# Design review: an antibody Fv against MobC

The target is the bacterial plasmid mobilization relaxosome protein MobC: MSNVKPANERQVKRINFRLDQTEYTKLKLSAETYGLTVSNYAKKLALNSKLQQPYFDHTATKELLLELSRQGTNLNQVARQLNQQPEMPQTAQLLAALQATREEYRKLWQQLQK

The starting Fv, numbered sequentially along each chain: VH: QVQLQESGPGLVKPSETLSLTCTVSGFSVSGYYWHWVRQAPGKGLEWLGVIYFSGRTEYNTPFTSRLTISVDTSKNQFSLKLSSVTAADTAVYYCAREDFFLFDHWGQGTLVTVSS VL: EIVLTQSPDFQSVTPKEKVTITCRASQSVVLIIHWYQQKPDQSPKLLIKHDNTLESGIPSRFSGSGSGTDFTLTINSLEAEDAATYYCQQYYGTHFTFGQGTKLEIK

Co-folded model of the target and the binder:
Amino acid sequence: MSNVKPANERQVKRINFRLDQTEYTKLKLSAETYGLTVSNYAKKLALNSKLQQPYFDHTATKELLLELSRQGTNLNQVARQLNQQPEMPQTAQLLAALQATREEYRKLWQQLQK
Amino acid sequence: QVQLQESGPGLVKPSETLSLTCTVSGFSVSGYYWHWVRQAPGKGLEWLGVIYFSGRTEYNTPFTSRLTISVDTSKNQFSLKLSSVTAADTAVYYCAREDFFLFDHWGQGTLVTVSS
Amino acid sequence: EIVLTQSPDFQSVTPKEKVTITCRASQSVVLIIHWYQQKPDQSPKLLIKHDNTLESGIPSRFSGSGSGTDFTLTINSLEAEDAATYYCQQYYGTHFTFGQGTKLEIK
């Protein structure tokens, strides 16, 4: 029986996580119901999950929202300086581009917050 | 020096429309987001709504049927109209400028009393 | 709808003491909190933005922090001019929300 797989299909990566006693008991009993090891059952659930983007990591989301807020404030300061110079011919074009960028940052912020 | 100043009648009769204007000086209303916030006597701050420089508005849920916010770029002003007022609408009304989901400048506030 | 609940509602404090005000969000969502100071008969003034960044001109005795749904404003060594009402504020969905306020008085 050949079990040689392409390099991208070999099982060489490992994931570890910790469970309390109640969590472990539940997972073990579920795995036993399907005749699977705890590891194979957890892997099968994770790979077949219907998880929605992007609620996995609140810490990373928080860091991204903070950075977007800082950059949004910087863009607002640039827009403020241009807003104070309406007589220059190129100011209107630059303001429109900055306003569009500010709106995209606001949309991304709202999407990341979900 | 950026300043926001509310103006309008300090007394409004029940069932009538409360109308306020915020005059912005030292800064153009174009390119920013403009808010109304109120504070009933002895109470906390209550957000009413926002107008974008594009004219788009978002209103706090209790006010969606009664509140209109507008902007007049030629006068560098934005305004609030709240229809069908009652005594519960008695408050100090603030206009405010938003800087990316926070309020970095506030008007002086104006007391509007709703009384028959 | 996100409700911000501050604690305490009111506190009488002695100058030079450390004061901590809390702001708790009603839901486990990612929020960024801003803090405002409102002295008697004055407009609110931005104090701390983005959880922990002091606005320009605000004394270093003020600090902010946040974790999960719990956020704090701390005044290290209170001064008499810090007698005011303090509000936390957030944005979620399409709505801006303030906490109910915490009033500090000097003993």
């Amino acid at each position: 029986m050949s079990n040689v797989k392409p390099a991208n299909e070999r099982q060489v990566k490992r994931i570890n996580f910790r469970l309390d006693q109640t969590e472990y008991t539940k997972l073990k009993l579920s795995a036993e119901t399907y005749g699977l090891t705890v590891s194979n059952y957890a892997k099968k659930l994770a790979l077949n999950s219907k998880l929605q983007q992007p609620y996995f990591d609140h810490t990373a989301t928080k860091e991204l929202l903070l950075e977007l807020s800082r950059q949004g404030t910087n863009l607002n300061q640039v827009a403020r300086q241009l807003n104070q110079q309406p007589e220059m011919p190129q100011t209107a074009q630059l303001l429109a581009a900055l306003q569009a960028t500010r709106e995209e940052y606001r949309k991304l912020w709202q999407q990341l917050q979900k | 020096q950026v300043q926001l100043q509310e103006s309008g009648p300090g007394l409004v009769k029940p069932s009538e429309t409360l109308s306020l204007t915020c005059t912005v000086s030292g800064f153009s209303v174009s390119g920013y987001y403009w808010h109304w916030v109120r504070q009933a006597p002895g109470k906390g701050l209550e957000w009413l709504g926002v107008i974008y420089f594009s004219g788009r508005t978002e209103y706090n849920t209790p006010f969606t049927s009664r509140l209109t916010i507008s902007v007049d770029t030629s006068k560098n002003q934005f305004s609030l109209k709240l229809s069908s007022v009652t005594a519960a609408d008695t408050a100090v009304y603030y206009c405010a400028r938003e800087d990316f989901f926070l309020f970095d400048h506030w008007g002086q506030g104006t007391l509007v009393t709703v009384s028959s | 709808e996100i409700v911000l609940t501050q604690s305490p509602d009111f506190q009488s404090v002695t100058p030079k003491e450390k004061v901590t005000i809390t702001c708790r969000a009603s839901q486990s969502v990612v929020l960024i909190i801003h803090w405002y100071q409102q002295k008697p008969d004055q407009s609110p003034k931005l104090l701390i933005k983005h959880d922990n960044t002091l606005e320009s001109g605000i004394p270093s005795r003020f600090s902010g922090s946040g974790s999960g749904t719990d956020f704090t404003l701390t005044i290290n060594s209170l001064e008499a001019e810090d007698a005011a009402t303090y509000y936390c504020q957030q944005y979620y969905g399409t709505h801006f929300t303030f906490g109910q306020g915490t009033k500090l008085e000097i003993k």

All structures and binding outcomes here are predicted by computation, and none has been measured.

## 1. Heavy D99->N / light L31->I

Heavy D99, in CDR-H3, hydrogen bonds to target N76, and light L31, in CDR-L1, bonds through its backbone to target K62. The design scores level with the starting Fv, which remains the baseline. Both bonds survive, probably because neither requires the original side chain.

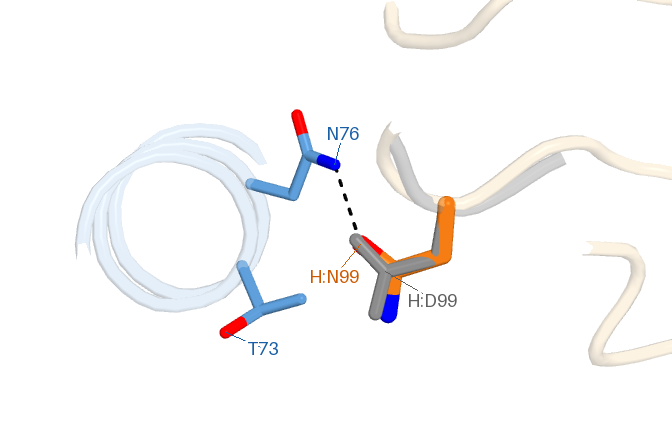
Heavy D99->N beside target T73 and N76, with the old side chain gray, the new one orange and target residues blue. Each close-up shows one of several predicted models, with close polar atoms joined by dashes; the description keeps to bonds found in a majority of the models.

## 2. Heavy F53->L

Heavy F53, in CDR-H2, rests against target Q99. Leucine scores about the same, and the baseline stays. It keeps that contact, suggesting that the aromatic ring is dispensable.

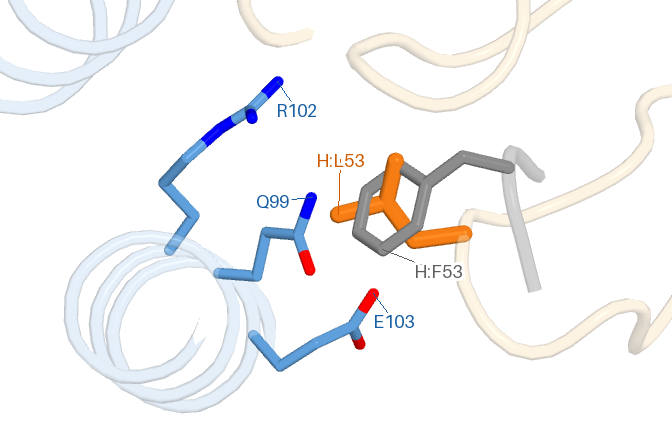
Heavy F53->L near target Q99, R102 and E103.

## 3. Heavy F100->V / light S28->N / light D51->A

Heavy F100 nestles among target L68, S69, G72, Y105 and W109. Light S28 grazes target H58, and light D51 forms a salt bridge with target K62. This design scores far below the baseline. No reliable complex is predicted. Shrinking the ring or removing the charge could each be costly, but their effects cannot be separated.

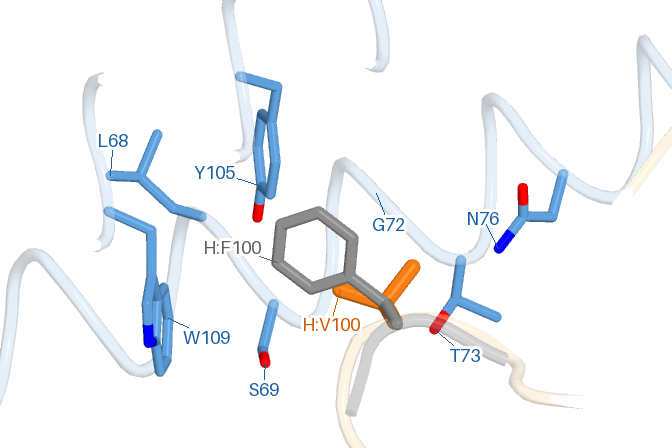
Heavy F100->V among target L68, S69, G72, Y105 and W109.

## 4. Heavy D99->N / heavy F101->Y / light Y92->H

Heavy D99 bonds to target N76, heavy F101 lies against target R106 and W109, and light Y92 contacts target Q113. The combination scores below the baseline, and its placement on MobC is uncertain. Since design 1 tolerates heavy N99, suspicion falls on the added hydroxyl at heavy 101 or the histidine at light 92.

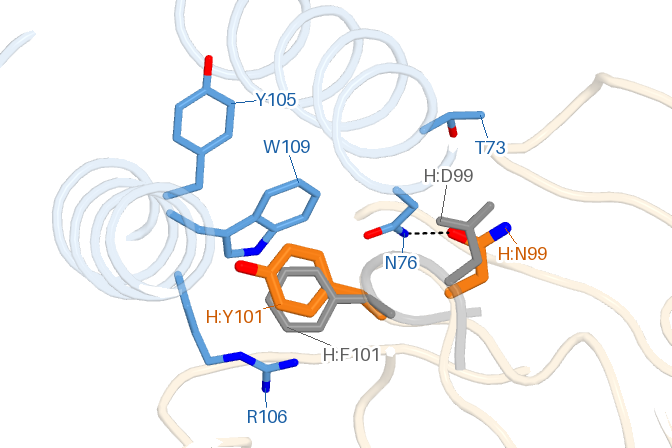
Heavy D99->N / F101->Y near target N76, R106 and W109.

## 5. Heavy Y33->F / light Y92->Q

Heavy Y33, in CDR-H1, hydrogen bonds to target E103 and leans on target R106, while light Y92 meets target Q113. The result is roughly even, so neither edit is kept. Both packing contacts persist. Heavy S54 now bonds to target E103, perhaps compensating for the missing hydroxyl.

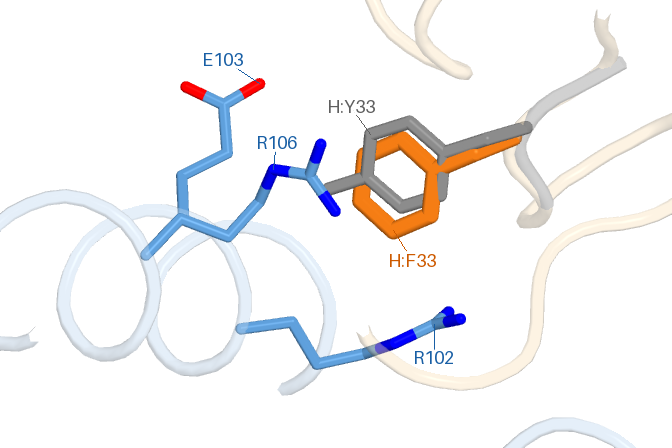
Heavy Y33->F beside target R102, E103 and R106.

## 6. Heavy D99->N / heavy F101->N

In the baseline, heavy D99 bonds to target N76 and heavy F101 covers target R106 and W109. With two asparagines, the design scores below it. The predicted arrangement is too uncertain to show contacts, though a polar amide plausibly suits the target tryptophan poorly.

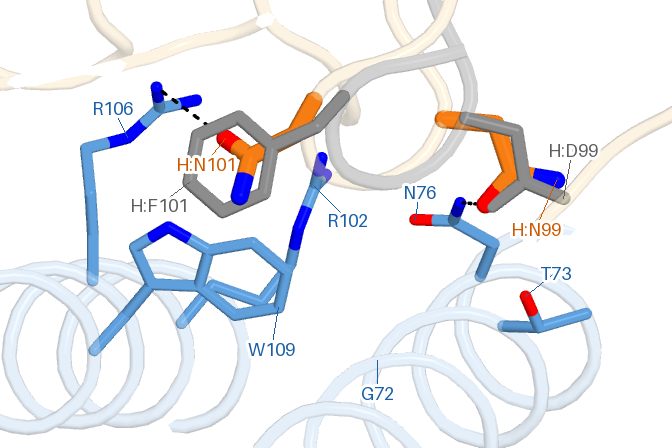
Heavy D99->N / F101->N near target T73, N76, R106 and W109.

## 7. Heavy F27->E / heavy F101->P

Heavy F27 sits against target R80, and heavy F101 against target R106 and W109. The pair scores above the baseline and is carried forward. Heavy E27 only brushes target R80, heavy P101 retains target W109, and heavy D99 gains a bond to target T73. Proline may stiffen CDR-H3 while staying nonpolar, and glutamate may complement the arginine's charge, but neither is tested alone.

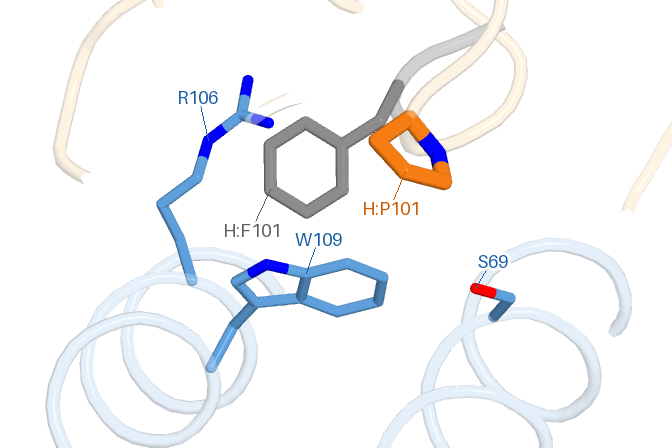
Heavy F101->P beside target S69, R106 and W109.

## 8. Heavy E58->D

Heavy E58, in CDR-H2, has no lasting contact with MobC. Shortening it makes little difference, and the baseline stands. Aspartate also stays clear of the target and preserves the charge, which likely explains the tie.

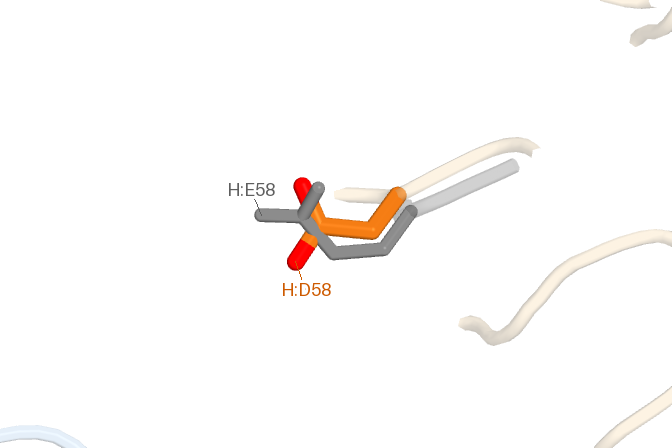
Heavy E58->D, with no target residue close enough to draw.

## 9. Heavy Y52->E

The ring of heavy Y52 lies along target E103 and R106. Glutamate scores above the baseline, and this design takes its place. Heavy E52 hydrogen bonds to target Q99, while heavy E27 settles against target R80 and the heavy S30 backbone bonds to target N83. These gains may outweigh placing a negative charge near target E103, which also loses its bond to heavy Y33.

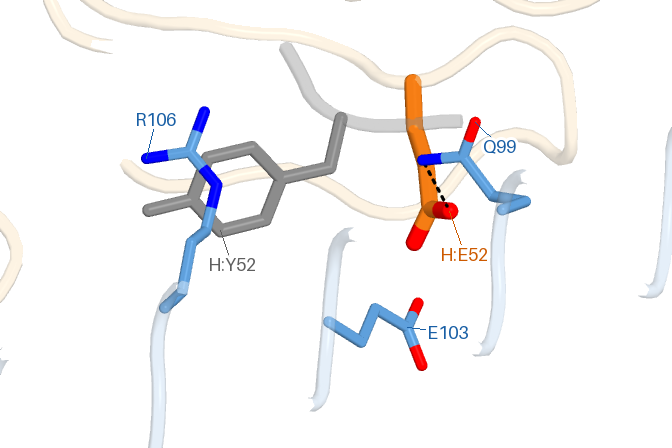
Heavy Y52->E among target Q99, E103 and R106.

## 10. Heavy Y33->F / light Y92->H

Heavy Y33 now touches target Q99, R102 and R106, and light Y92 still meets target Q113. Together the edits score below the baseline. Heavy F33 trades target Q99 for E103, and light H92 keeps its contact. Heavy E27 slips off target R80, but heavy E52 gains a salt bridge to target R106, so the contacts offer no clear explanation.

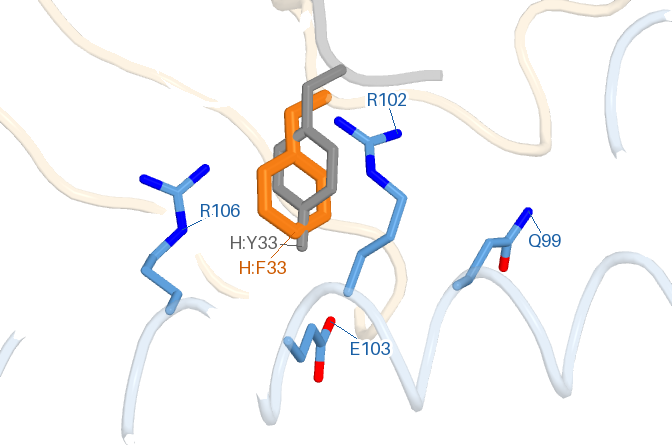
Heavy Y33->F near target Q99, R102, E103 and R106.

## 11. Heavy G31->E

Heavy G31 bonds through its backbone to target R102. Adding a side chain scores below the baseline. Heavy E31 keeps that bond and reaches target R80 and N83, but heavy E27, S28 and S30 lose contacts with those same residues. The glutamate appears to displace its CDR-H1 neighbors.

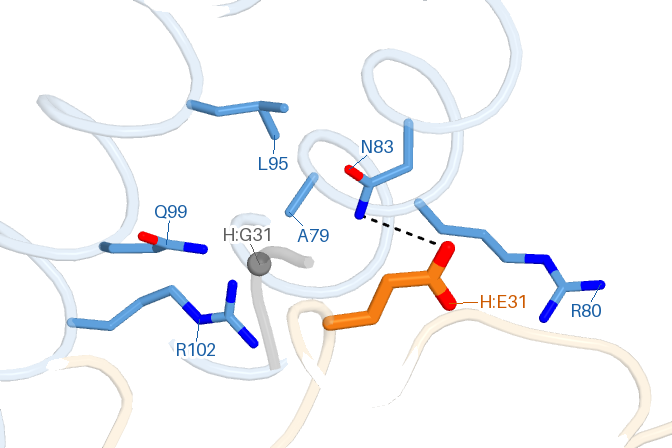
Heavy G31->E near target R80, N83, Q99 and R102.

## 12. Heavy Y33->D

Heavy Y33 spans target Q99, R102 and R106. Aspartate scores far below the baseline. It forms a salt bridge with target R106 but gives up the ring's packing. With heavy E52 also acidic, this patch may have too much negative charge and too little aromatic surface.

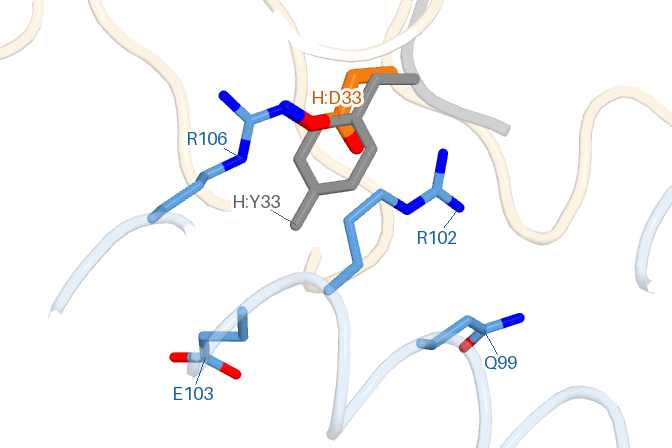
Heavy Y33->D facing target Q99, R102, E103 and R106.

## 13. Heavy R56->Y / light Y91->I / light F96->Y

Heavy R56 forms a salt bridge with target E103. In CDR-L3, light Y91 rests on target W109 and hydrogen bonds to target R106, which light F96 only skims. The design scores far below the baseline. Heavy Y56 finds no stable partner. Light I91 keeps target W109, while light Y96 takes over the bond to target R106. The lost salt bridge is a plausible cause, though the light edits may contribute.

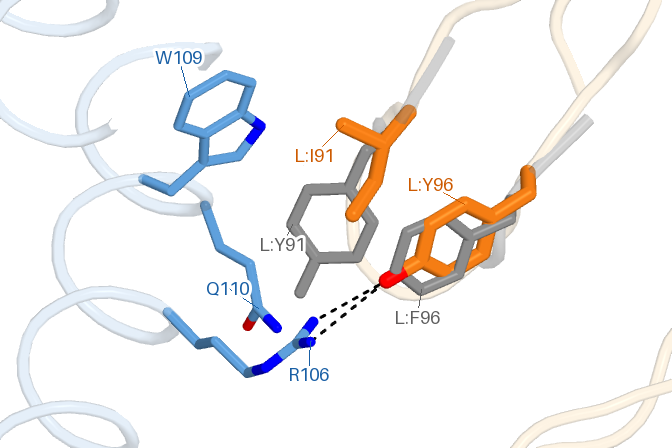
Light Y91->I / F96->Y beside target R106, W109 and Q110.

## 14. Heavy D99->N

Heavy D99 now hydrogen bonds to target T73 and N76. On its own, asparagine scores above the baseline and is kept. It fits against target G72 and T73, bonding to both the side chain and backbone of the latter. Heavy P101 and light H50 add interactions with target S69. Unlike a carboxylate, the amide can donate hydrogen bonds. Given the tie in design 1, that advantage may depend on intervening edits such as heavy F101->P.

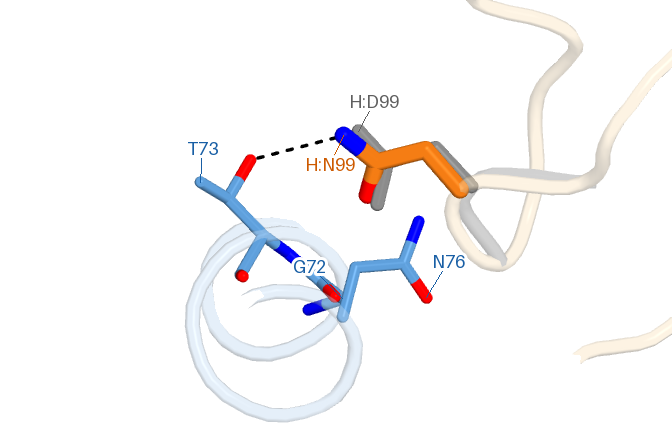
Heavy D99->N beside target G72, T73 and N76.

## 15. Heavy Y33->D / heavy E52->Y / light T94->Y

Heavy Y33 contacts target R102 and R106 and again bonds to target E103. Heavy E52 now just grazes target Q99, as light T94 does target Q110. The design scores above the baseline, and all three edits are kept.

Heavy D33 forms salt bridges with target R102 and R106 and bonds to target Q99. The restored heavy Y52 covers target E103 and R106, while light Y94 lies against target R106 and Q110. The contrast with design 12 suggests that aspartate works once the acid at heavy 52 is gone and other rings supply the packing, although no edit's share is isolated.

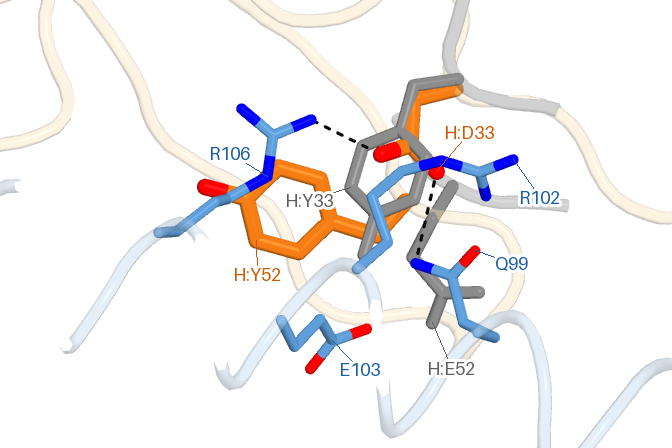
Heavy Y33->D / E52->Y among target Q99, R102, E103 and R106.

## What MobC wants from a binder

Design 15 is the best overall and scores far above the start, with a confidently predicted interface. It carries heavy F27->E / Y33->D / D99->N / F101->P and light T94->Y.

Its sequence: VH: QVQLQESGPGLVKPSETLSLTCTVSGESVSGYDWHWVRQAPGKGLEWLGVIYFSGRTEYNTPFTSRLTISVDTSKNQFSLKLSSVTAADTAVYYCARENFPLFDHWGQGTLVTVSS VL: EIVLTQSPDFQSVTPKEKVTITCRASQSVVLIIHWYQQKPDQSPKLLIKHDNTLESGIPSRFSGSGSGTDFTLTINSLEAEDAATYYCQQYYGYHFTFGQGTKLEIK

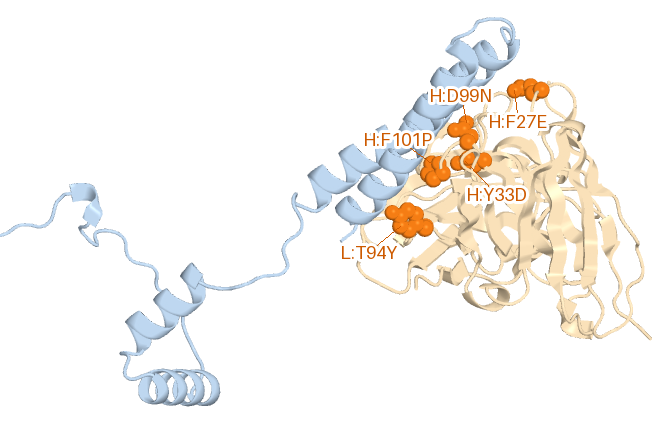
The final complex, with MobC pale blue, the Fv pale orange and side chains that differ from the start as orange spheres.

The predictions favor nonpolar packing around target W109, supplied by heavy F100 and P101 and light I32 and Y91. Beside it, light V30 covers target L65, light D51 pairs with target K62, and an amide at heavy 99 suits target T73.

Around target R102, E103 and R106, they favor complementary charges flanked by rings: acids at heavy 33 and 98, arginine at heavy 56, and tyrosines at heavy 52 and light 94. Heavy 53 accepts leucine, and heavy 58 either acid.

They argue against acids at both heavy 33 and 52, and against replacing heavy G31 with glutamate. On the weaker evidence of combined edits, they also discourage tyrosine or asparagine at heavy 101, histidine at light 92, losing the rings of heavy F100 or light Y91, and removing the salt bridges of heavy R56 or light D51.